Biochemist: The target is the universal stress protein UspA from Methanomicrobia.

Its sequence: MTVALTGQEGKTLGFLLRGRLTEADYTEVLLPALDAAIDQHEEIRVLLQVKDFEGWTVGGAWEDLTNWPKWRQIERMAVVTDESWDTVMTWMMKVFAGLTDMDLQFFREERLAEAWDWLHRPEA

The starting nanobody, numbered sequentially along its chain: QVQLQESGGGLVQAGGSLRLSCTTSGLTSSIRSLSWFRQAPGEEREFVGAINVGDGKTDYADSVKGRFTISRDNAKNTFYLQMNSLKTEDTAVYYCAAVAAVGGDSDVYRLYWGQGTQVTVSS

The two are predicted to dock like this:
């Protein structure tokens, strides 16, 4: 399994991404969970814990993510990883940086608790 | 905290050249990468190119590959986007963005944005 919901507290959702993200992972796990949370909270915050990152399966997953109209309702995203650090940051930059209102931070794996704390922090 | 300021935008004829600057200040030694994005009216912001500070490797969008070049001048804390063979479809607001440390924390990074500079390519 390459994507799993690891928890939800209020408007904050956590996911574990392992290995290569497939189109099925995107359409059957990630987006349905995000849609349900956005329907309930209007704006959400997301933690992505990334392990053994192998990138995205070639095909429509990139275009589907960039064309998904609700991604603007993700107000914060924390990316947590200790492997392929520069590669994961580059991928997340390419996917999410063009989506301008999201506050995106990157944490080392030992900082997972701090990533959760930052996601729960009130707006400044 | 890192701050970014773009400059060098303006009006240029198609086929011409323009060099944008991204001047960085603050914790500039923590910058791991510097990217350029652009946004045309009514469109989403799109990736133009990036430079990895550690190894100097660059990556470019297919639409600008061969025409645009990213470079840096460490003495001036400035990154450049050299744009050659400009086309009317290159007209946009250009932004620089940096991945850099949050305060003094070497294990937490965020994306910092400049304010943007307008480039207009006339036919």
């Amino acid at each position: 399994m390459t994507v799993a919901l690891t928890g939800q507290e209020g408007k904050t959702l956590g996911f574990l991404l392992r290995g290569r993200l497939t189109e099925a992972d995107y359409t059957e796990v990630l987006l349905p969970a995000l849609d349900a949370a956005i329907d309930q909270h209007e704006e959400i915050r997301v933690l992505l814990q990334v392990k053994d990152f192998e990138g995205w399966t070639v095909g429509g997953a990139w275009e589907d993510l960039t064309n998904w109209p609700k991604w603007r309702q993700i107000e914060r995203m924390a990316v947590v990883t200790d492997e392929s650090w520069d590669t994961v940051m580059t991928w997340m930059m390419k996917v999410f940086a063009g989506l301008t209102d999201m506050d995106l931070q990157f944490f080392r794996e030992e900082r997972l608790a701090e990533a959760w704390d930052w996601l729960h922090r009130p707006e400044a | 905290q890192v701050q970014l300021q773009e400059s060098g935008g303006g009006l240029v004829q198609a086929g011409g050249s323009l060099r944008l600057s991204c001047t960085t200040s603050g914790l500039t030694s923590s910058i791991r990468s510097l990217s350029w994005f652009r946004q045309a009216p009514g469109e989403e912001r799109e990736f133009v190119g990036a430079i990895n500070v550690g190894d100097g490797k660059t990556d470019y969008a297919d639409s600008v590959k061969g025409r645009f070049t990213i470079s840096r001048d460490n003495a001036k804390n400035t990154f450049y986007l050299q744009m050659n063979s400009l086309k009317t479809e290159d007209t946009a607001v250009y932004y620089c963005a940096a991945v850099a440390a949050v305060g003094g924390d070497s294990d937490v990074y965020r994306l910092y944005w400049g304010q943007g500079t307008q480039v207009t390519v006339s036919s």

Structural biologist: All structures and outcomes here are computed predictions, with no experimental confirmation.

Biochemist: The first trial is D105F. The binder's D105, in CDR3, forms a salt bridge with target R111 and lies near the like-charged E114. Would binding be unaffected?

Structural biologist: No, predicted binding drops. F105 finds no stable partner, and binder D107 loses its backbone hydrogen bond to target R108. The salt bridge probably helps hold this stretch of CDR3 down, so the parent keeps D105.

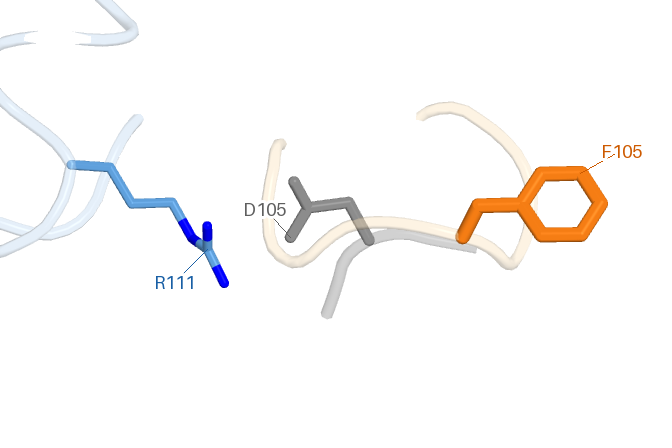
D105F beside target R111, with the old side chain gray, the new one orange and the target blue. The close-ups each come from a single predicted structure, whose polar contacts are dashed; the discussion ignores those that don't recur across predictions.

Biochemist: The binder's R110, also in CDR3, pairs with target D103 and rests against Q105, both on a strand. Does binding survive R110K intact?

Structural biologist: Yes, intact in the prediction. Lysine still touches Q105 but drops the salt bridge, which suggests that pairing is dispensable. Without a gain, the parent stays.

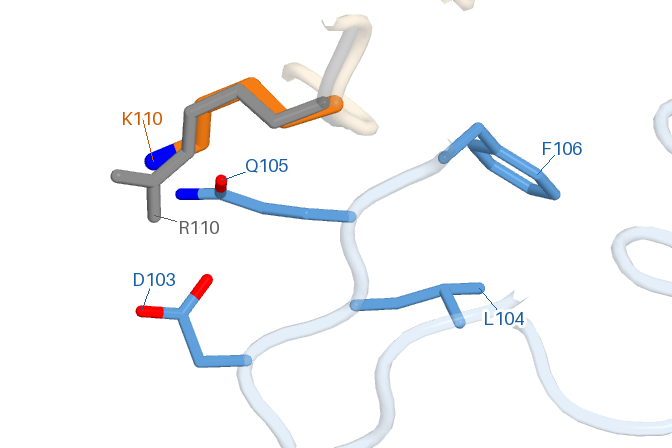
R110K with target D103, L104, Q105 and F106.

Biochemist: D107 in CDR3 makes that backbone bond to target R108, lies against R108 and R111, and pairs with R111's charge. Is the D107L variant stronger or weaker?

Structural biologist: Neither; it is modelled as about equal and is not kept. Leucine preserves the backbone bond and touches target R108, E110 and R111. Its salt bridge goes, as does binder R110's, so backbone pairing and packing may matter more here than charge.

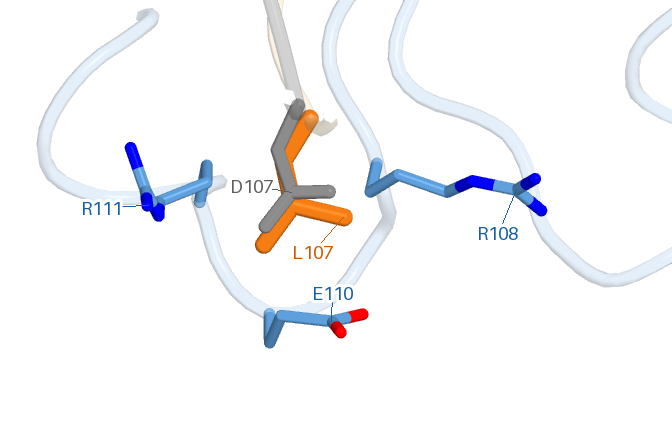
D107L with target R108, E110 and R111.

Biochemist: Next comes D107S/V108G/Y109P/L111Y, all in CDR3. Besides D107's contacts, V108 touches target F107, Y109 lies on W85 and bonds to F106's backbone, and L111 meets the helical M93 and A97. Could this tighten the hold?

Structural biologist: No, the predicted hold is far looser, with no reliable pose, and the parent stands. Proline lacks the amide hydrogen used in strand pairing, and glycine adds flexibility. Either could hurt, but the substitutions cannot be judged separately.

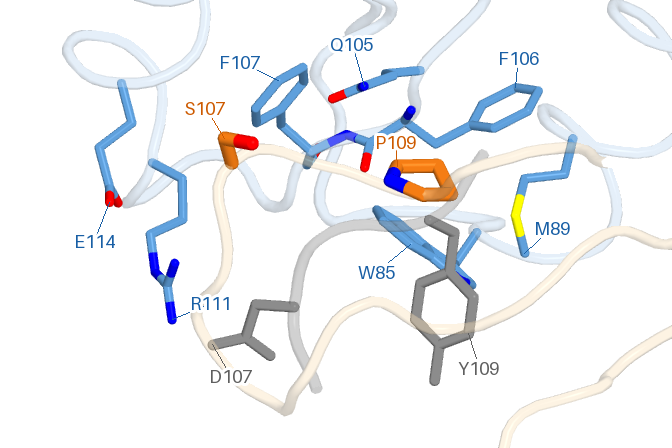
Y109P and D107S overlaid on the parent's pose, near target W85, F106, F107 and R111.

Biochemist: Back to binder R110 and its partners, target D103 and Q105. Does R110Y weaken binding?

Structural biologist: Yes, the prediction says so, and arginine stays. Tyrosine hydrogen-bonds to D103 and touches Q105. Elsewhere, binder V99 gains target F106, while binder R45 loses target T100. Since lysine was tolerated without the salt bridge, a flexible, positive side chain may suit this spot better than a ring.

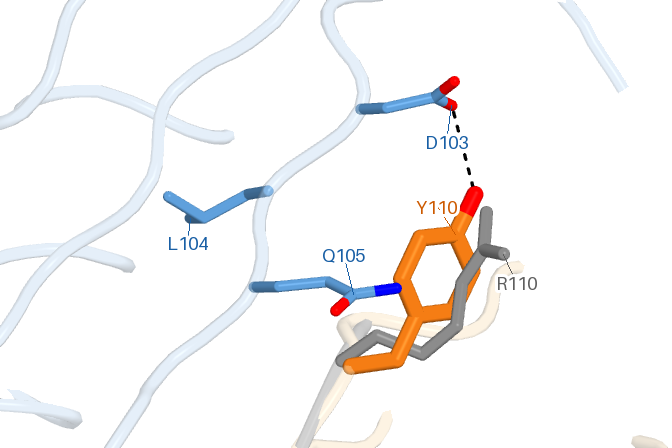
R110Y with target D103, L104 and Q105.

Biochemist: In CDR3, V99 and L111 both touch the target's M93 helix, while D107 and V108 follow its strand. Does V99Y/D107Q/V108F/L111F do anything to binding?

Structural biologist: Yes, it greatly weakens predicted binding and is discarded. No convincing pose emerges. Three new rings might crowd the interface, though that is only a guess.

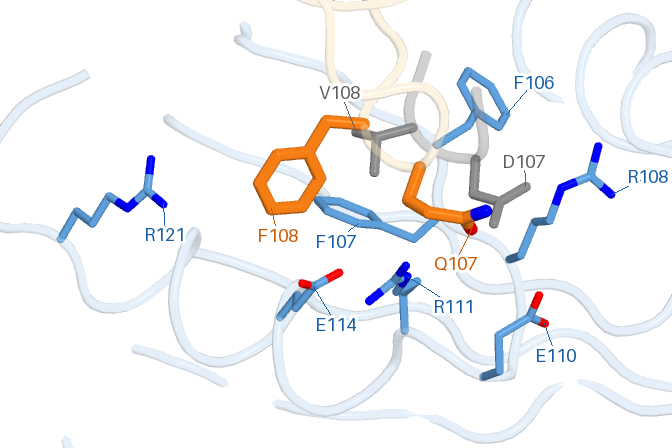
D107Q and V108F near target F106, F107, R108 and R111.

Biochemist: The binder's V99 sits against target M89 and M93. Would V99F alone leave binding unaffected?

Structural biologist: No, predicted binding rises, and this becomes the parent. F99 gives up M93 but reaches target W85 and F106 while keeping M89. The larger ring probably fills hydrophobic space between helix and strand that valine could not.

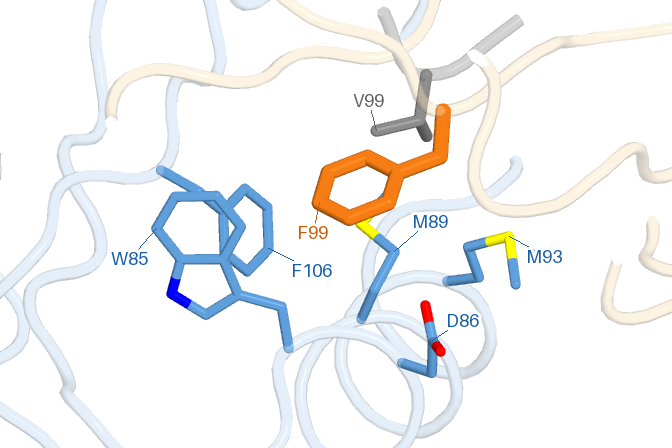
V99F with target W85, D86, M89, M93 and F106.

Biochemist: S35 in CDR1 only grazes target M93. Does binding survive S35T intact?

Structural biologist: Yes, it is computed to be about the same. Threonine also just brushes M93, so the extra methyl seems to add little. It is not carried forward.

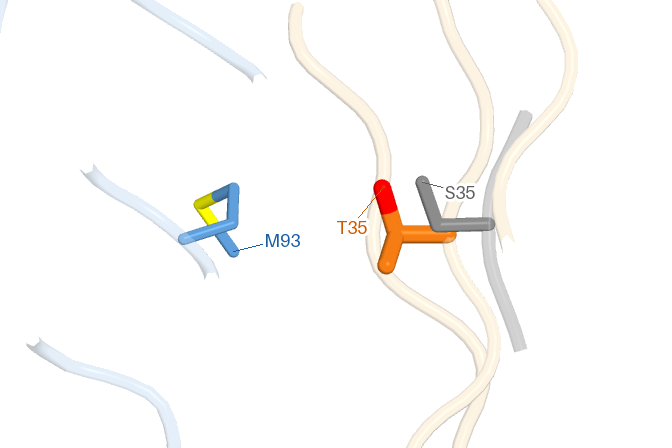
S35T with target M93.

Biochemist: Now D105Q/S106Y/Y109I/R110W, in CDR3. D105 and R110 pair with target R111 and D103, S106 grazes W85, and Y109 contacts W85 and F106's backbone. Stronger or weaker?

Structural biologist: Far weaker in the model, with no dependable pose, so the parent remains. Removing D105's charge and putting a ring at 110 echo earlier losses, but no single cause is isolated.

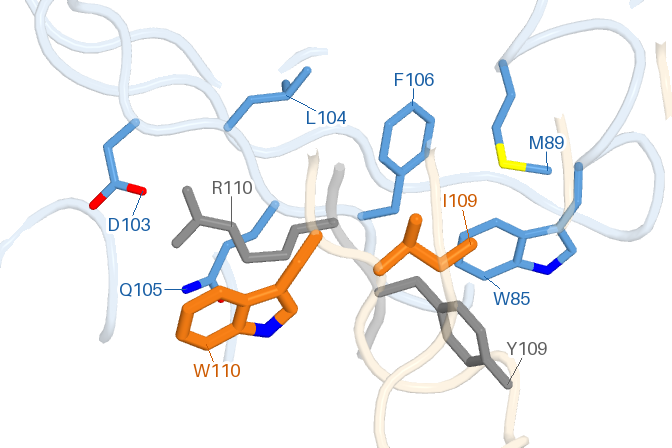
Y109I and R110W near target W85, D103, Q105 and F106.

Biochemist: The binder's S106 makes only that glancing contact with target W85. Could S106K give a tighter hold?

Structural biologist: No, the predicted hold stays similar, and serine is retained. Lysine has no lasting contact and presumably points into solvent.

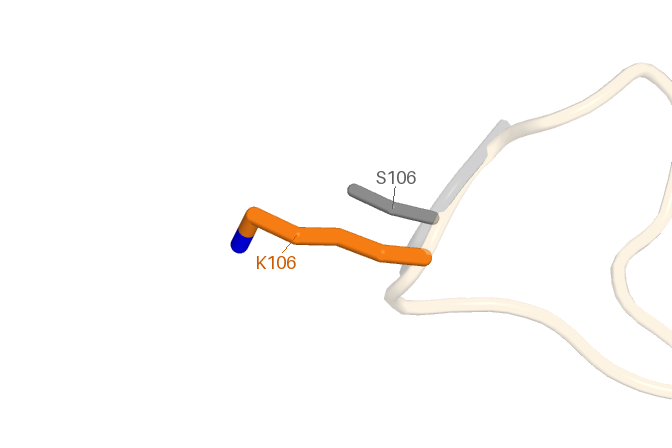
Close-up of S106K, with no target residue near enough to be drawn.

Biochemist: D59 in CDR2 now just brushes target T90. S106 grazes W85, D107 holds R108 and R111, and L111 touches M89 and M93. Does D59N/S106D/D107W/L111H weaken binding?

Structural biologist: Yes, severely in the prediction, and it is dropped. The pose is too uncertain to read. Placing a polar histidine against methionines is one plausible cost, and tryptophan's bulk is another.

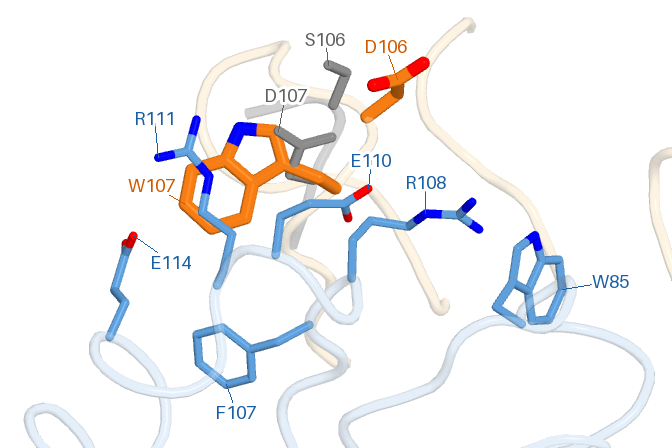
D107W and S106D near target W85, F107, R108 and R111.

Biochemist: What about F99W/D105A/S106W/L111F? In CDR3, F99 and L111 share target M89, D105 pairs with R111, and S106 skims W85. Does binding change at all?

Structural biologist: Yes, predicted binding falls sharply, leaving no trustworthy pose and the same parent. The variant removes D105's charge and enlarges three side chains, and either change might be responsible.

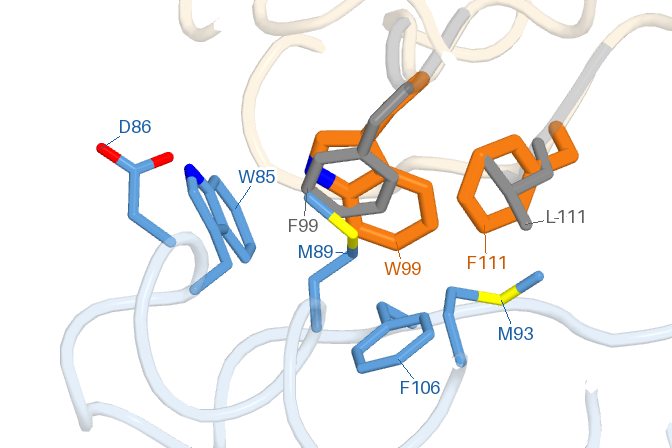
F99W and L111F near target W85, M89, M93 and F106.

Biochemist: Then S33T/V53K/G54S/Y109H. S33 in CDR1, and V53 and G54 in CDR2, have no regular target contacts. Y109 lies on target W85 and bonds to F106's backbone. Is binding unaffected?

Structural biologist: No, it is predicted to rise, and all four substitutions enter the parent. T33 hydrogen-bonds to target D86 and touches M89, as suits a side chain with both a hydroxyl and a methyl. H109 preserves tyrosine's contacts, while K53 and S54 stay uninvolved. T33 is a tempting explanation, but it is not tested alone.

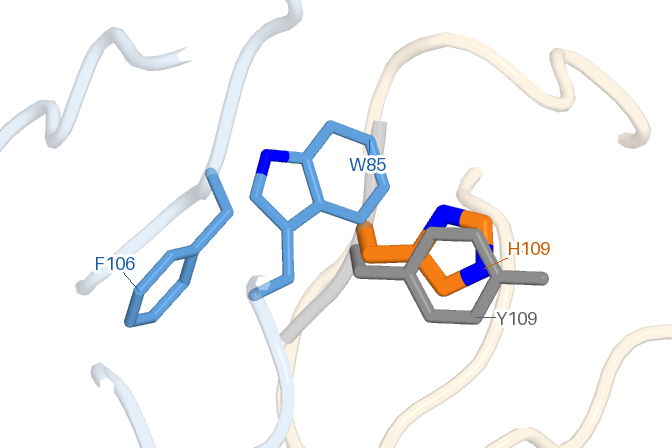
Y109H with target W85 and F106.

Biochemist: N52 in CDR2 lightly touches target D86. Does binding survive N52H intact?

Structural biologist: Yes, with little predicted change, so N52 stays. Histidine rests against D86 and hydrogen-bonds to target T90, and binder F47 gains target M93. These contacts do not explain the lack of improvement.

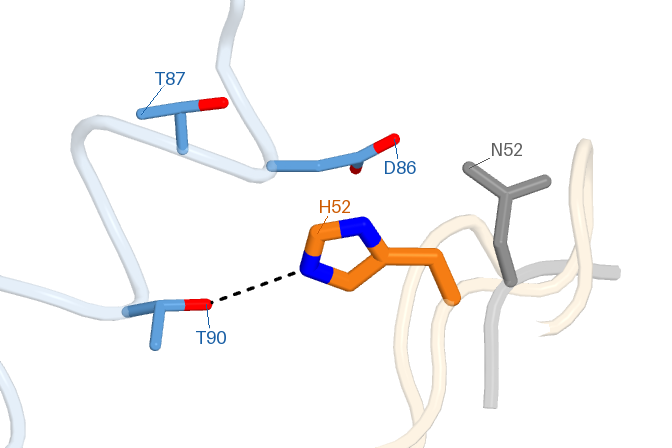
N52H with target D86, T87 and T90.

Biochemist: Consider N52D/D59A/S106G/D107E. N52 and S106 skim target D86 and W85, D59 pairs with K94 in this parent, and D107 holds R108 and R111. Stronger or weaker?

Structural biologist: Much weaker by prediction, without a credible pose, and it is set aside. D52 could repel target D86, and glycine could loosen CDR3, but their effects are entangled with the others.

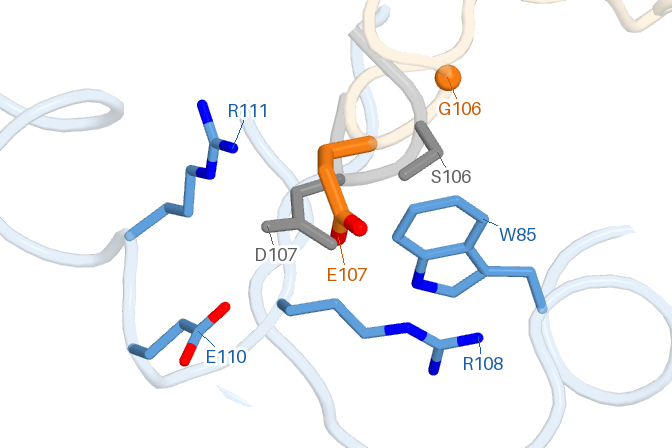
D107E and S106G near target W85, R108, E110 and R111.

Biochemist: T33S/F99V/H109Y/R110D restores three starting residues and reverses a charge. T33 contacts target D86 and M89, F99 and H109 both meet W85 and F106, and R110 pairs with D103. Could the hold tighten?

Structural biologist: No, the modelled hold is far looser, and the parent is kept. The pose shifts: S33 bonds to target T90 instead, V99 lacks the W85 contact, and Y109 adds M89. D110 still touches target Q105 but has no salt bridge. Repulsion from D103 and the loss of the ring at 99 may both contribute.

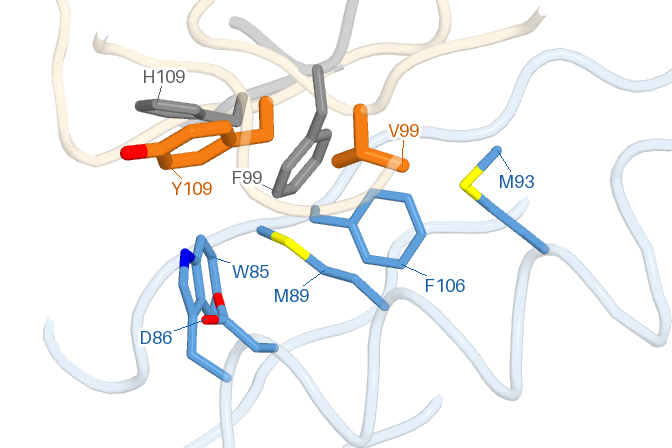
H109Y and F99V with target W85, M89, M93 and F106.

Biochemist: Now D59Y/A101S/S106E/L111F. D59 pairs with target K94. In CDR3, A101 has no steady partner, S106 grazes W85, and L111 touches M89 and M93. Does this weaken binding?

Structural biologist: No, it strengthens predicted binding, and all four are kept. Y59 trades the salt bridge for packing on target M93, E106 makes a backbone hydrogen bond to W85, and S101 stays free. F111 spreads across target M89, M92, T100 and F106. Among several framework adjustments, binder R45 gains a salt bridge with target D101. Better hydrophobic coverage is a likely reason, though no substitution earns individual credit. L111F also appeared in two much poorer variants, so its companions evidently matter.

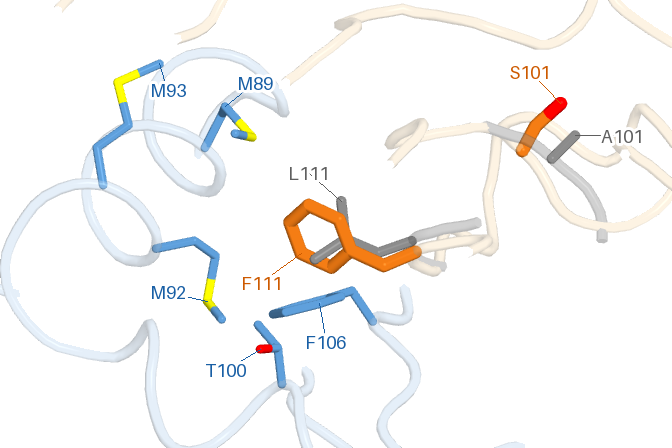
L111F and A101S with target M89, M92, M93, T100 and F106.

Biochemist: Which design is best overall?

Structural biologist: This last one, with a confidently modelled interface and far better predicted binding than the start. It carries S33T/V53K/G54S/D59Y/V99F/A101S/S106E/Y109H/L111F.

Its sequence: QVQLQESGGGLVQAGGSLRLSCTTSGLTSSIRTLSWFRQAPGEEREFVGAINKSDGKTYYADSVKGRFTISRDNAKNTFYLQMNSLKTEDTAVYYCAAFASVGGDEDVHRFYWGQGTQVTVSS

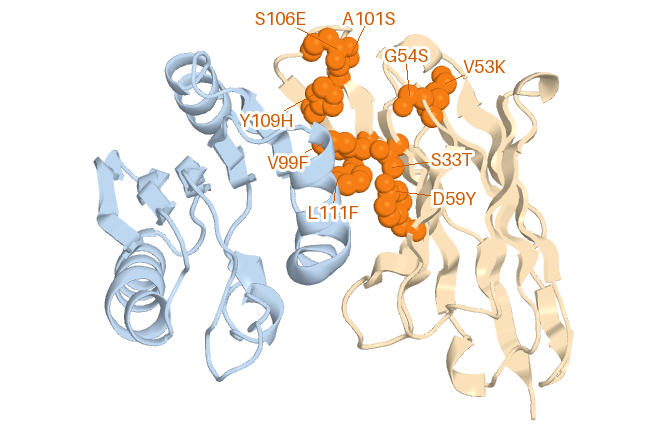
The whole final complex, with the target pale blue, the binder pale orange and side chains differing from the start as orange spheres.

Biochemist: So what does this target want from a binder?

Structural biologist: The predictions favor covering the hydrophobic surface formed by target W85, V88, M89, M92, M93 and F106. Phenylalanine at binder position 99 has the clearest support. F111, Y59 and T33 fit the same picture, although each arrived with other substitutions.

They also favor CDR3 running along the target's strand, with binder 107 and 109 making backbone bonds to target R108 and F106. Position 107 accepts aspartate or leucine, and both tyrosine and histidine at 109 lie against target W85. Around the edges, aspartate suits binder 105, facing target R111, and arginine or lysine suits binder 110, near target D103.

The things to avoid are phenylalanine at 105, tyrosine at 110 and, less certainly, an acid at 110 or proline at 109. Every variant that changed three or more CDR3 residues including position 105 or 107 lost a reliable pose, so the predictions favor altering that stretch sparingly.